# A minibinder interface on the CCN3 IGFBP domain

The starting design is an 80-residue minibinder that rests helices 2 and 3 against the IGFBP N-terminal domain of Xenopus laevis CCN family member 3 (CCN3).

Target: QKCPSQCDQCPEEPPSCAPSVLLILDGCGCCPVCARQEGESCSHLNPCQEDKGLYCEFNADPRMETGTCMAL

Starting design: GASGSVEEILEEAKEFIEAAEKEELEGAIIMASAADKNIHQAVKALRGLSPEERKRYEPEILEKIPILDKIRRKILAALN

Predicted starting complex, target first:
Amino acid sequence: QKCPSQCDQCPEEPPSCAPSVLLILDGCGCCPVCARQEGESCSHLNPCQEDKGLYCEFNADPRMETGTCMAL
Amino acid sequence: GASGSVEEILEEAKEFIEAAEKEELEGAIIMASAADKNIHQAVKALRGLSPEERKRYEPEILEKIPILDKIRRKILAALN
């Protein structure tokens, strides 16, 4: 989950996202990723689609690197 | 009611976040966990509100999420 000091680990091509899935930058601002949808796993590197009212929920454990996208 | 209002829940979350920012690792874990619980509780409480009332509080919840994420990232870095 650590952000790299350089954004040199990104795939050559951005991923293809399903319809209505937003292409966003990861939480480090480095690589394009498909926004995670409700019920999917999420992390700093794989954020939820916030314009759908989703946030990453970690079940009250700040030591978890991944959570689940939950609706507001 | 038996639970506090959304305002009270979010005020507590703010206090836990501020404490997590000041604490050393073990205290930061405890306070960040408490803040996370309050945010989840606030989200659940929104479901009992009218759409107009939800719009009043959703921005306050949304503004806390990235702050808590930054705290979690610091905790994870310290554990590694």

Binder I29, A32, R72 and I75 gather around P62 in a target loop. Binder V43 and I65 meet Y55 on a target strand, while binder D69 and R73 hydrogen-bond to target H44. All structures and outcomes here are computed, and none has been checked by experiment.

Each variant is made from the current lead, initially the starting design, and compared with it.

## Around target P62

R72Q replaces a binder arginine that lies against target F58 and P62. The modelled interface deteriorates sharply, and the binder can no longer be placed reliably. Glutamine may lack the reach or charge this site needs.

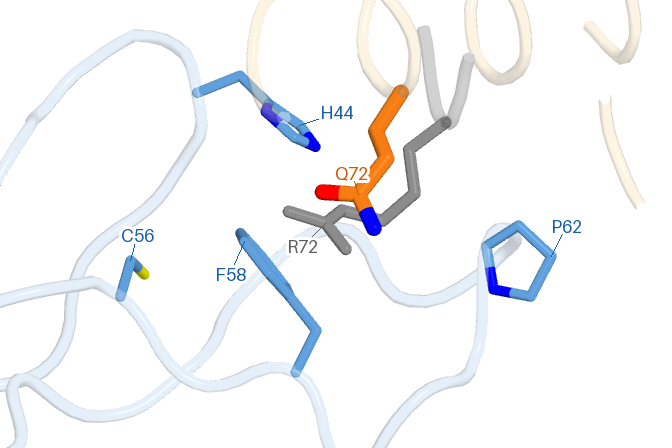
R72Q, with the old side chain gray, the new one orange, and target H44, C56, F58 and P62 blue. Only one of the repeated predictions is pictured each time, with dashes for its possible hydrogen bonds; the text counts only contacts that most of the models share.

R72V puts valine at the same contact with target F58 and P62. Again the deterioration is large, and the pose is uncertain. A short hydrophobic side chain apparently cannot stand in for arginine either.

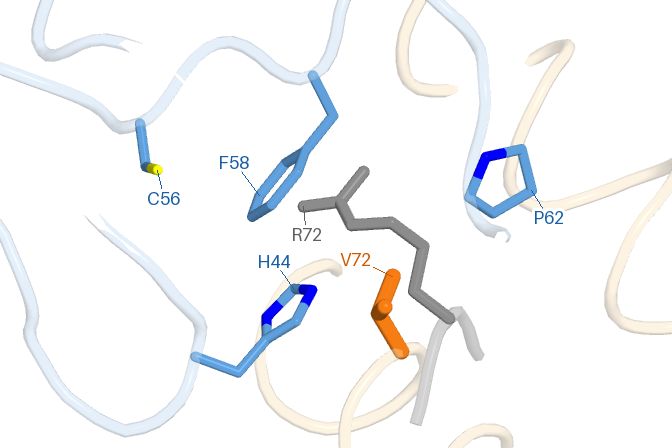
R72V with target H44, C56, F58 and P62.

S33I and L76A change a serine hydrogen-bonded to the target A60 backbone and a leucine touching target R63 and E65. Together they make the modelled interface much worse, with no dependable pose. Either the missing hydroxyl or the lost leucine bulk could be responsible.

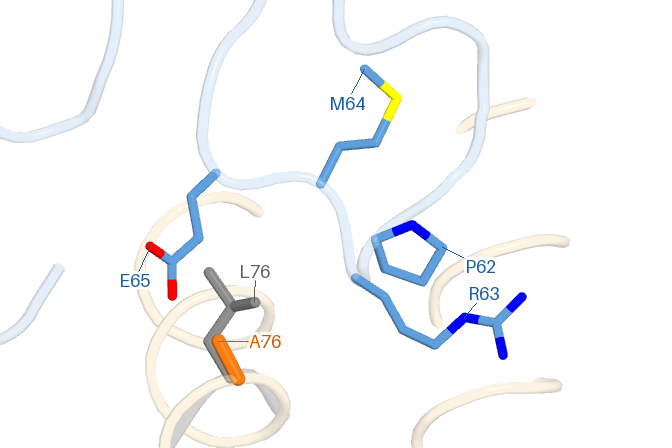
L76A with target P62, R63, M64 and E65.

I29Y and I65V alter the isoleucines on target P62 and Y55, respectively. The modelled interface deteriorates badly, and placement is unresolved. Tyrosine might crowd the loop and valine might leave a gap at the strand, but the effects cannot be separated.

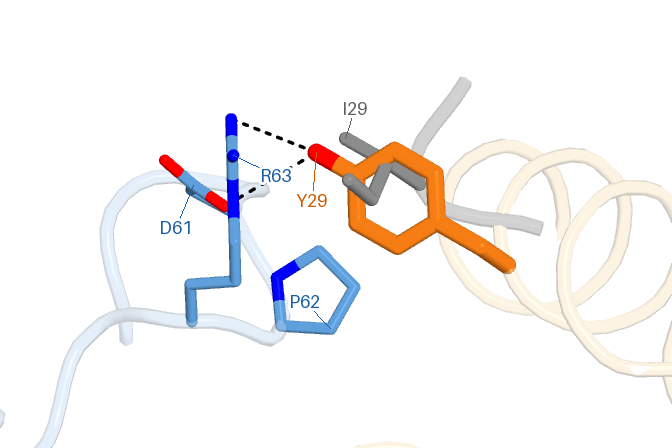
I29Y with target D61, P62 and R63.

Another variant pairs I29Y, at target P62, with D36F. The binder aspartate touches target A60, hydrogen-bonds to its backbone and sits near the similarly charged target E57. The modelled interface deteriorates. Without a trustworthy pose, neither substitution can be singled out.

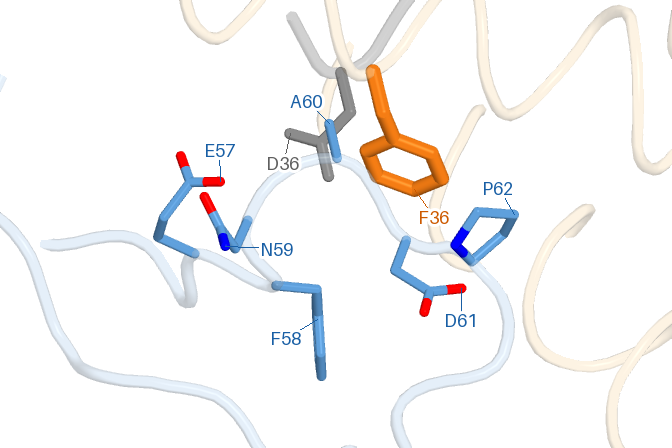
D36F with target residues E57 through P62.

## Target H44 and the P62 loop

R73N shortens a binder residue that both leans on and hydrogen-bonds to target H44. The result is a poorer modelled interface. Asparagine still touches the histidine but bonds to the target Q1 backbone instead, while binder L76 and A77 pick up target Q1 and K2. These contacts at the chain's end seem to be poor compensation.

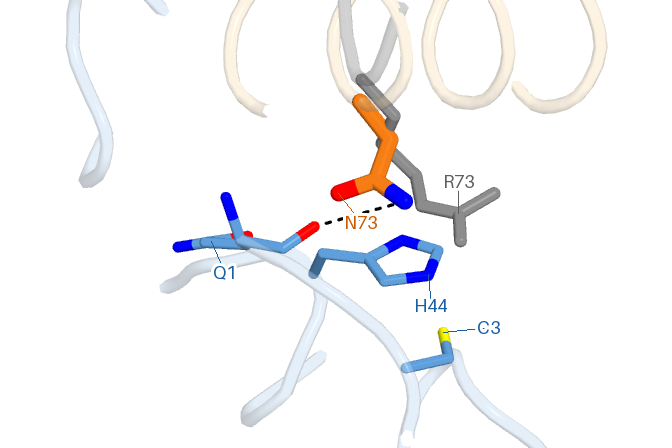
R73N with target Q1, C3 and H44.

A32L enlarges a small side chain facing target P62, and the modelled interface deteriorates slightly. Leucine keeps that contact, and binder R54 and I61 reach target L72. However, binder R72 leaves the proline and binder D36 loses its hydrogen bond, suggesting that the extra bulk shifts the helices.

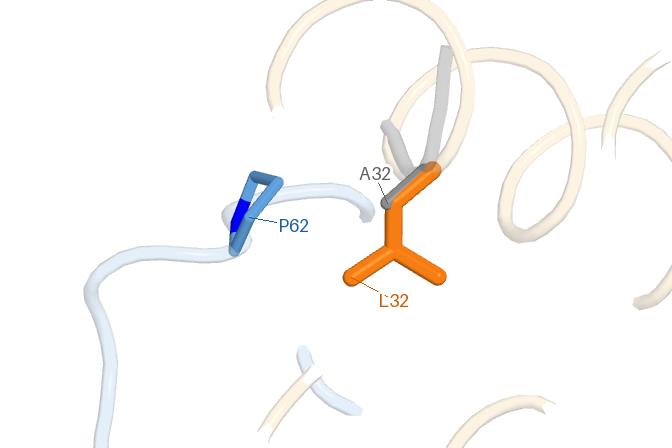
A32L with target P62.

I29R comes with R47M, changing both a contact with target P62 and an arginine hydrogen-bonded to the target A71 backbone. The modelled interface deteriorates steeply, and no reliable arrangement emerges. The new charge by the proline could matter, as could methionine's inability to donate the bond.

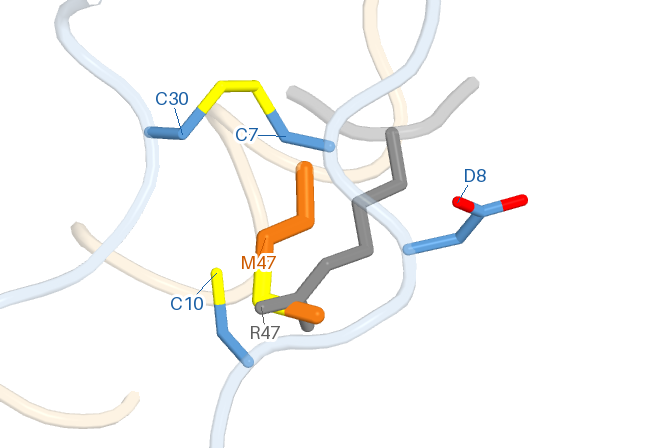
R47M, with the old binder overlaid on the new pose and target C7, D8, C10 and C30 drawn.

I29R alone replaces only the isoleucine against target P62. The modelled interface is again far worse and the pose uncertain. This substitution is therefore damaging by itself, probably because a long, charged side chain suits the nonpolar proline ring poorly. The effect of R47M remains unknown.

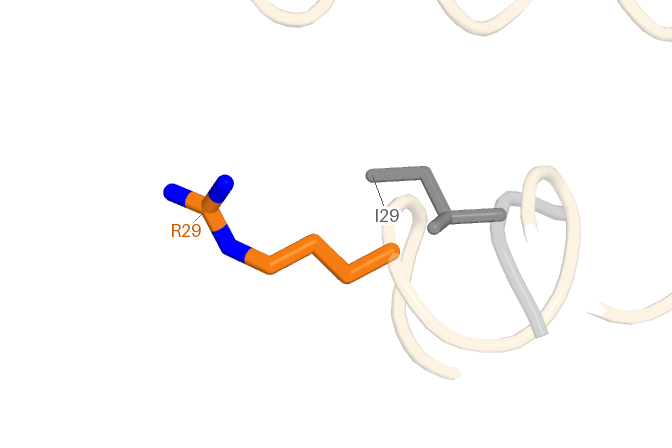
I29R, with the old binder overlaid on the new pose and no target residue near enough to draw.

D69F exchanges the aspartate hydrogen-bonded to target H44 for an aromatic ring. A large deterioration follows, with no credible placement of the binder. Added bulk or lost negative charge may be the cause.

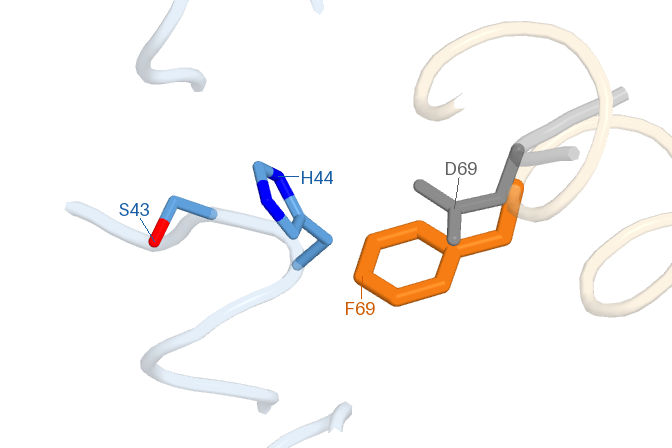
D69F with target S43 and H44.

## The target strands and neighbouring loops

R47T and I65W change the binder residues that bond to the target A71 backbone and touch target Y55. The modelled interface deteriorates greatly, leaving the pose in doubt. Threonine may be too short or tryptophan too large, but neither is tested alone.

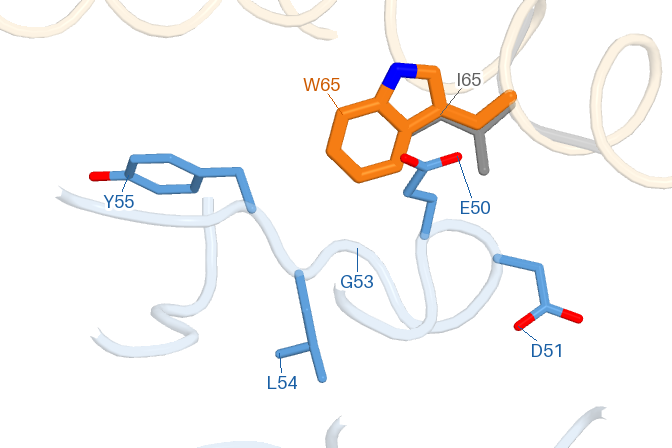
I65W, with the old binder overlaid on the new pose and target E50, D51, G53, L54 and Y55 drawn.

D36Q and L62R replace the aspartate bonded to target A60, near target E57, and a leucine resting on target L72. The modelled interface improves, and this variant becomes the current lead. Binder Q36 contacts target F58 and A60 without the backbone bond, while binder R62 stays on target L72. Relief of repulsion from target E57 is a plausible reason, although the pair does not isolate it.

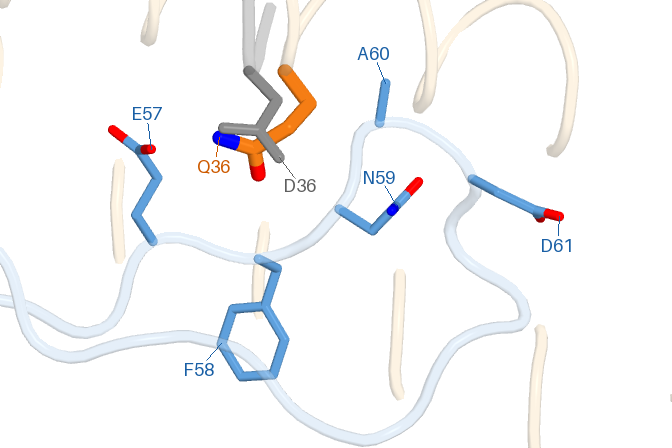
D36Q with target residues E57 through D61.

R62M swaps the new arginine on target L72 for methionine. The modelled interface is essentially unchanged, so the current lead keeps R62. Methionine makes the same contact, and binder D69 loses its bond to target H44. Charge at binder position 62 seems unimportant, which points indirectly to D36Q for the preceding gain.

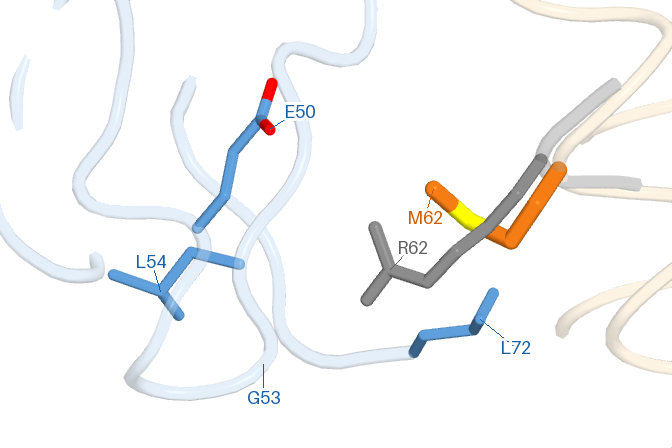
R62M with target E50, G53, L54 and L72.

Q36F places a ring where glutamine meets target F58 and A60. The modelled interface improves slightly, and F36 joins the current lead. Phenylalanine keeps both contacts and adds target P62, while binder I29 reaches target R63, binder R47 bonds to the target L72 backbone, and binder R62 touches target E50. Broader nonpolar coverage of the loop probably helps. The earlier loss with I29Y and D36F may thus have come from the tyrosine, though the backgrounds differ.

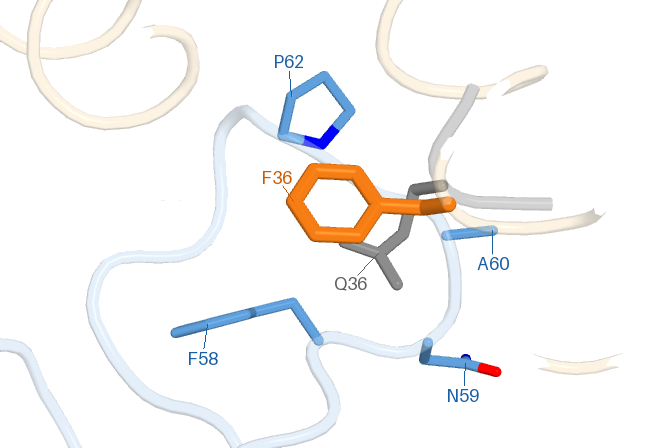
Q36F with target F58, N59, A60 and P62.

S33A removes the hydroxyl that bonds to the target A60 backbone. The modelled interface deteriorates. Alanine touches target P62 instead, binder F36 leaves target F58, and binder K37 leaves target A60. The serine's bond likely helps align helix 2 with the loop.

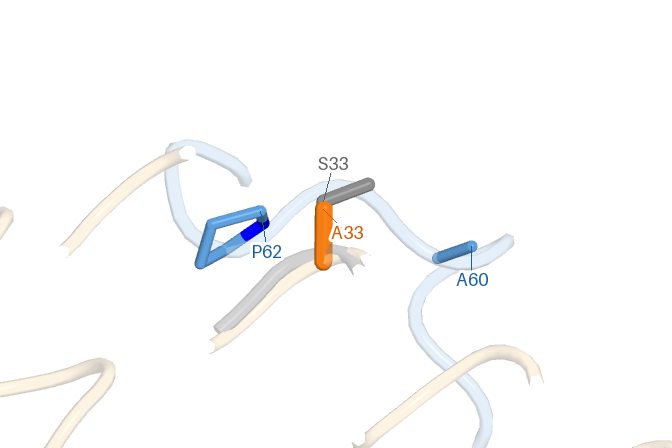
S33A with target A60 and P62.

D69N turns the aspartate bonded to target H44 into a neutral amide of similar size. This worsens the modelled interface. Asparagine only grazes target F58, binder F36 loses target F58 and P62, and binder R47 loses its bond to target L72. Since both neutral replacements do poorly, negative charge may matter here.

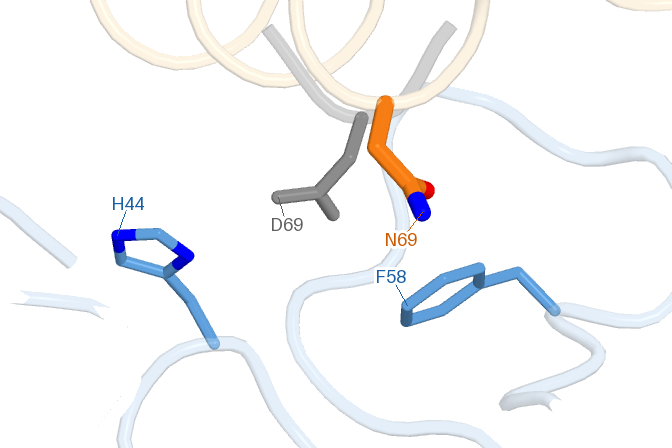
D69N with target H44 and F58.

H40N replaces a binder histidine in only marginal contact with target Y55 and E57. The modelled interface improves, and the substitution is kept. Asparagine hydrogen-bonds to both residues and lies against the glutamate, so its compact amide seems to fit the strand better. The gain comes even though binder F36 and R62 lose target F58 and E50, respectively, and binder D69 loses its bond to target H44.

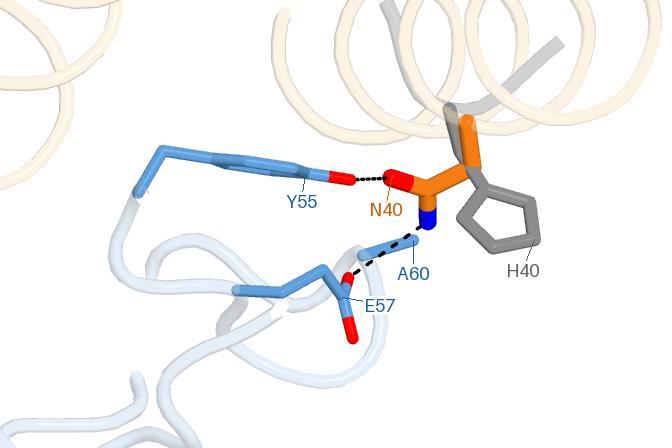
H40N with target Y55, E57 and A60.

## The whole interface

The best design carries D36F, H40N and L62R. Its modelled interface is confidently predicted and far better than that of the starting design.

Best design: GASGSVEEILEEAKEFIEAAEKEELEGAIIMASAAFKNINQAVKALRGLSPEERKRYEPEIREKIPILDKIRRKILAALN

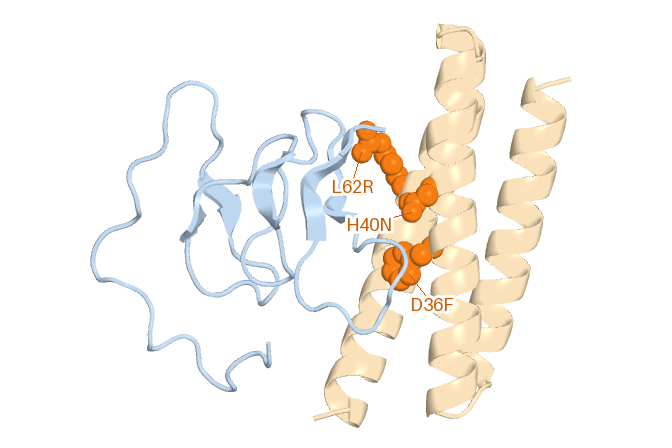
The whole final complex, with the target pale blue, the binder pale orange and side chains that differ from the start as orange spheres.

The predictions favor a close, largely nonpolar fit around target P62, made by binder I29, A32, F36 and I75 together with the long side chain of R72. Binder position 32 does slightly better small, and position 36 appears to prefer a neutral, ideally aromatic, residue to an acid near target E57.

They also favor particular polar binder residues: S33 for the target A60 backbone, N40 for target Y55 and E57, and R73 for target H44. Aspartate is preferred at binder position 69, although its hydrogen bond comes and goes and cannot fully explain why. Binder position 62 accepts either arginine or methionine against target L72. Binder R47, I65 and L76 are sensible to retain, but are changed only in pairs, so their individual importance is uncertain.

On the binder, the predictions argue against shortening R72 or R73, putting arginine at position 29, removing the S33 hydroxyl or neutralizing D69.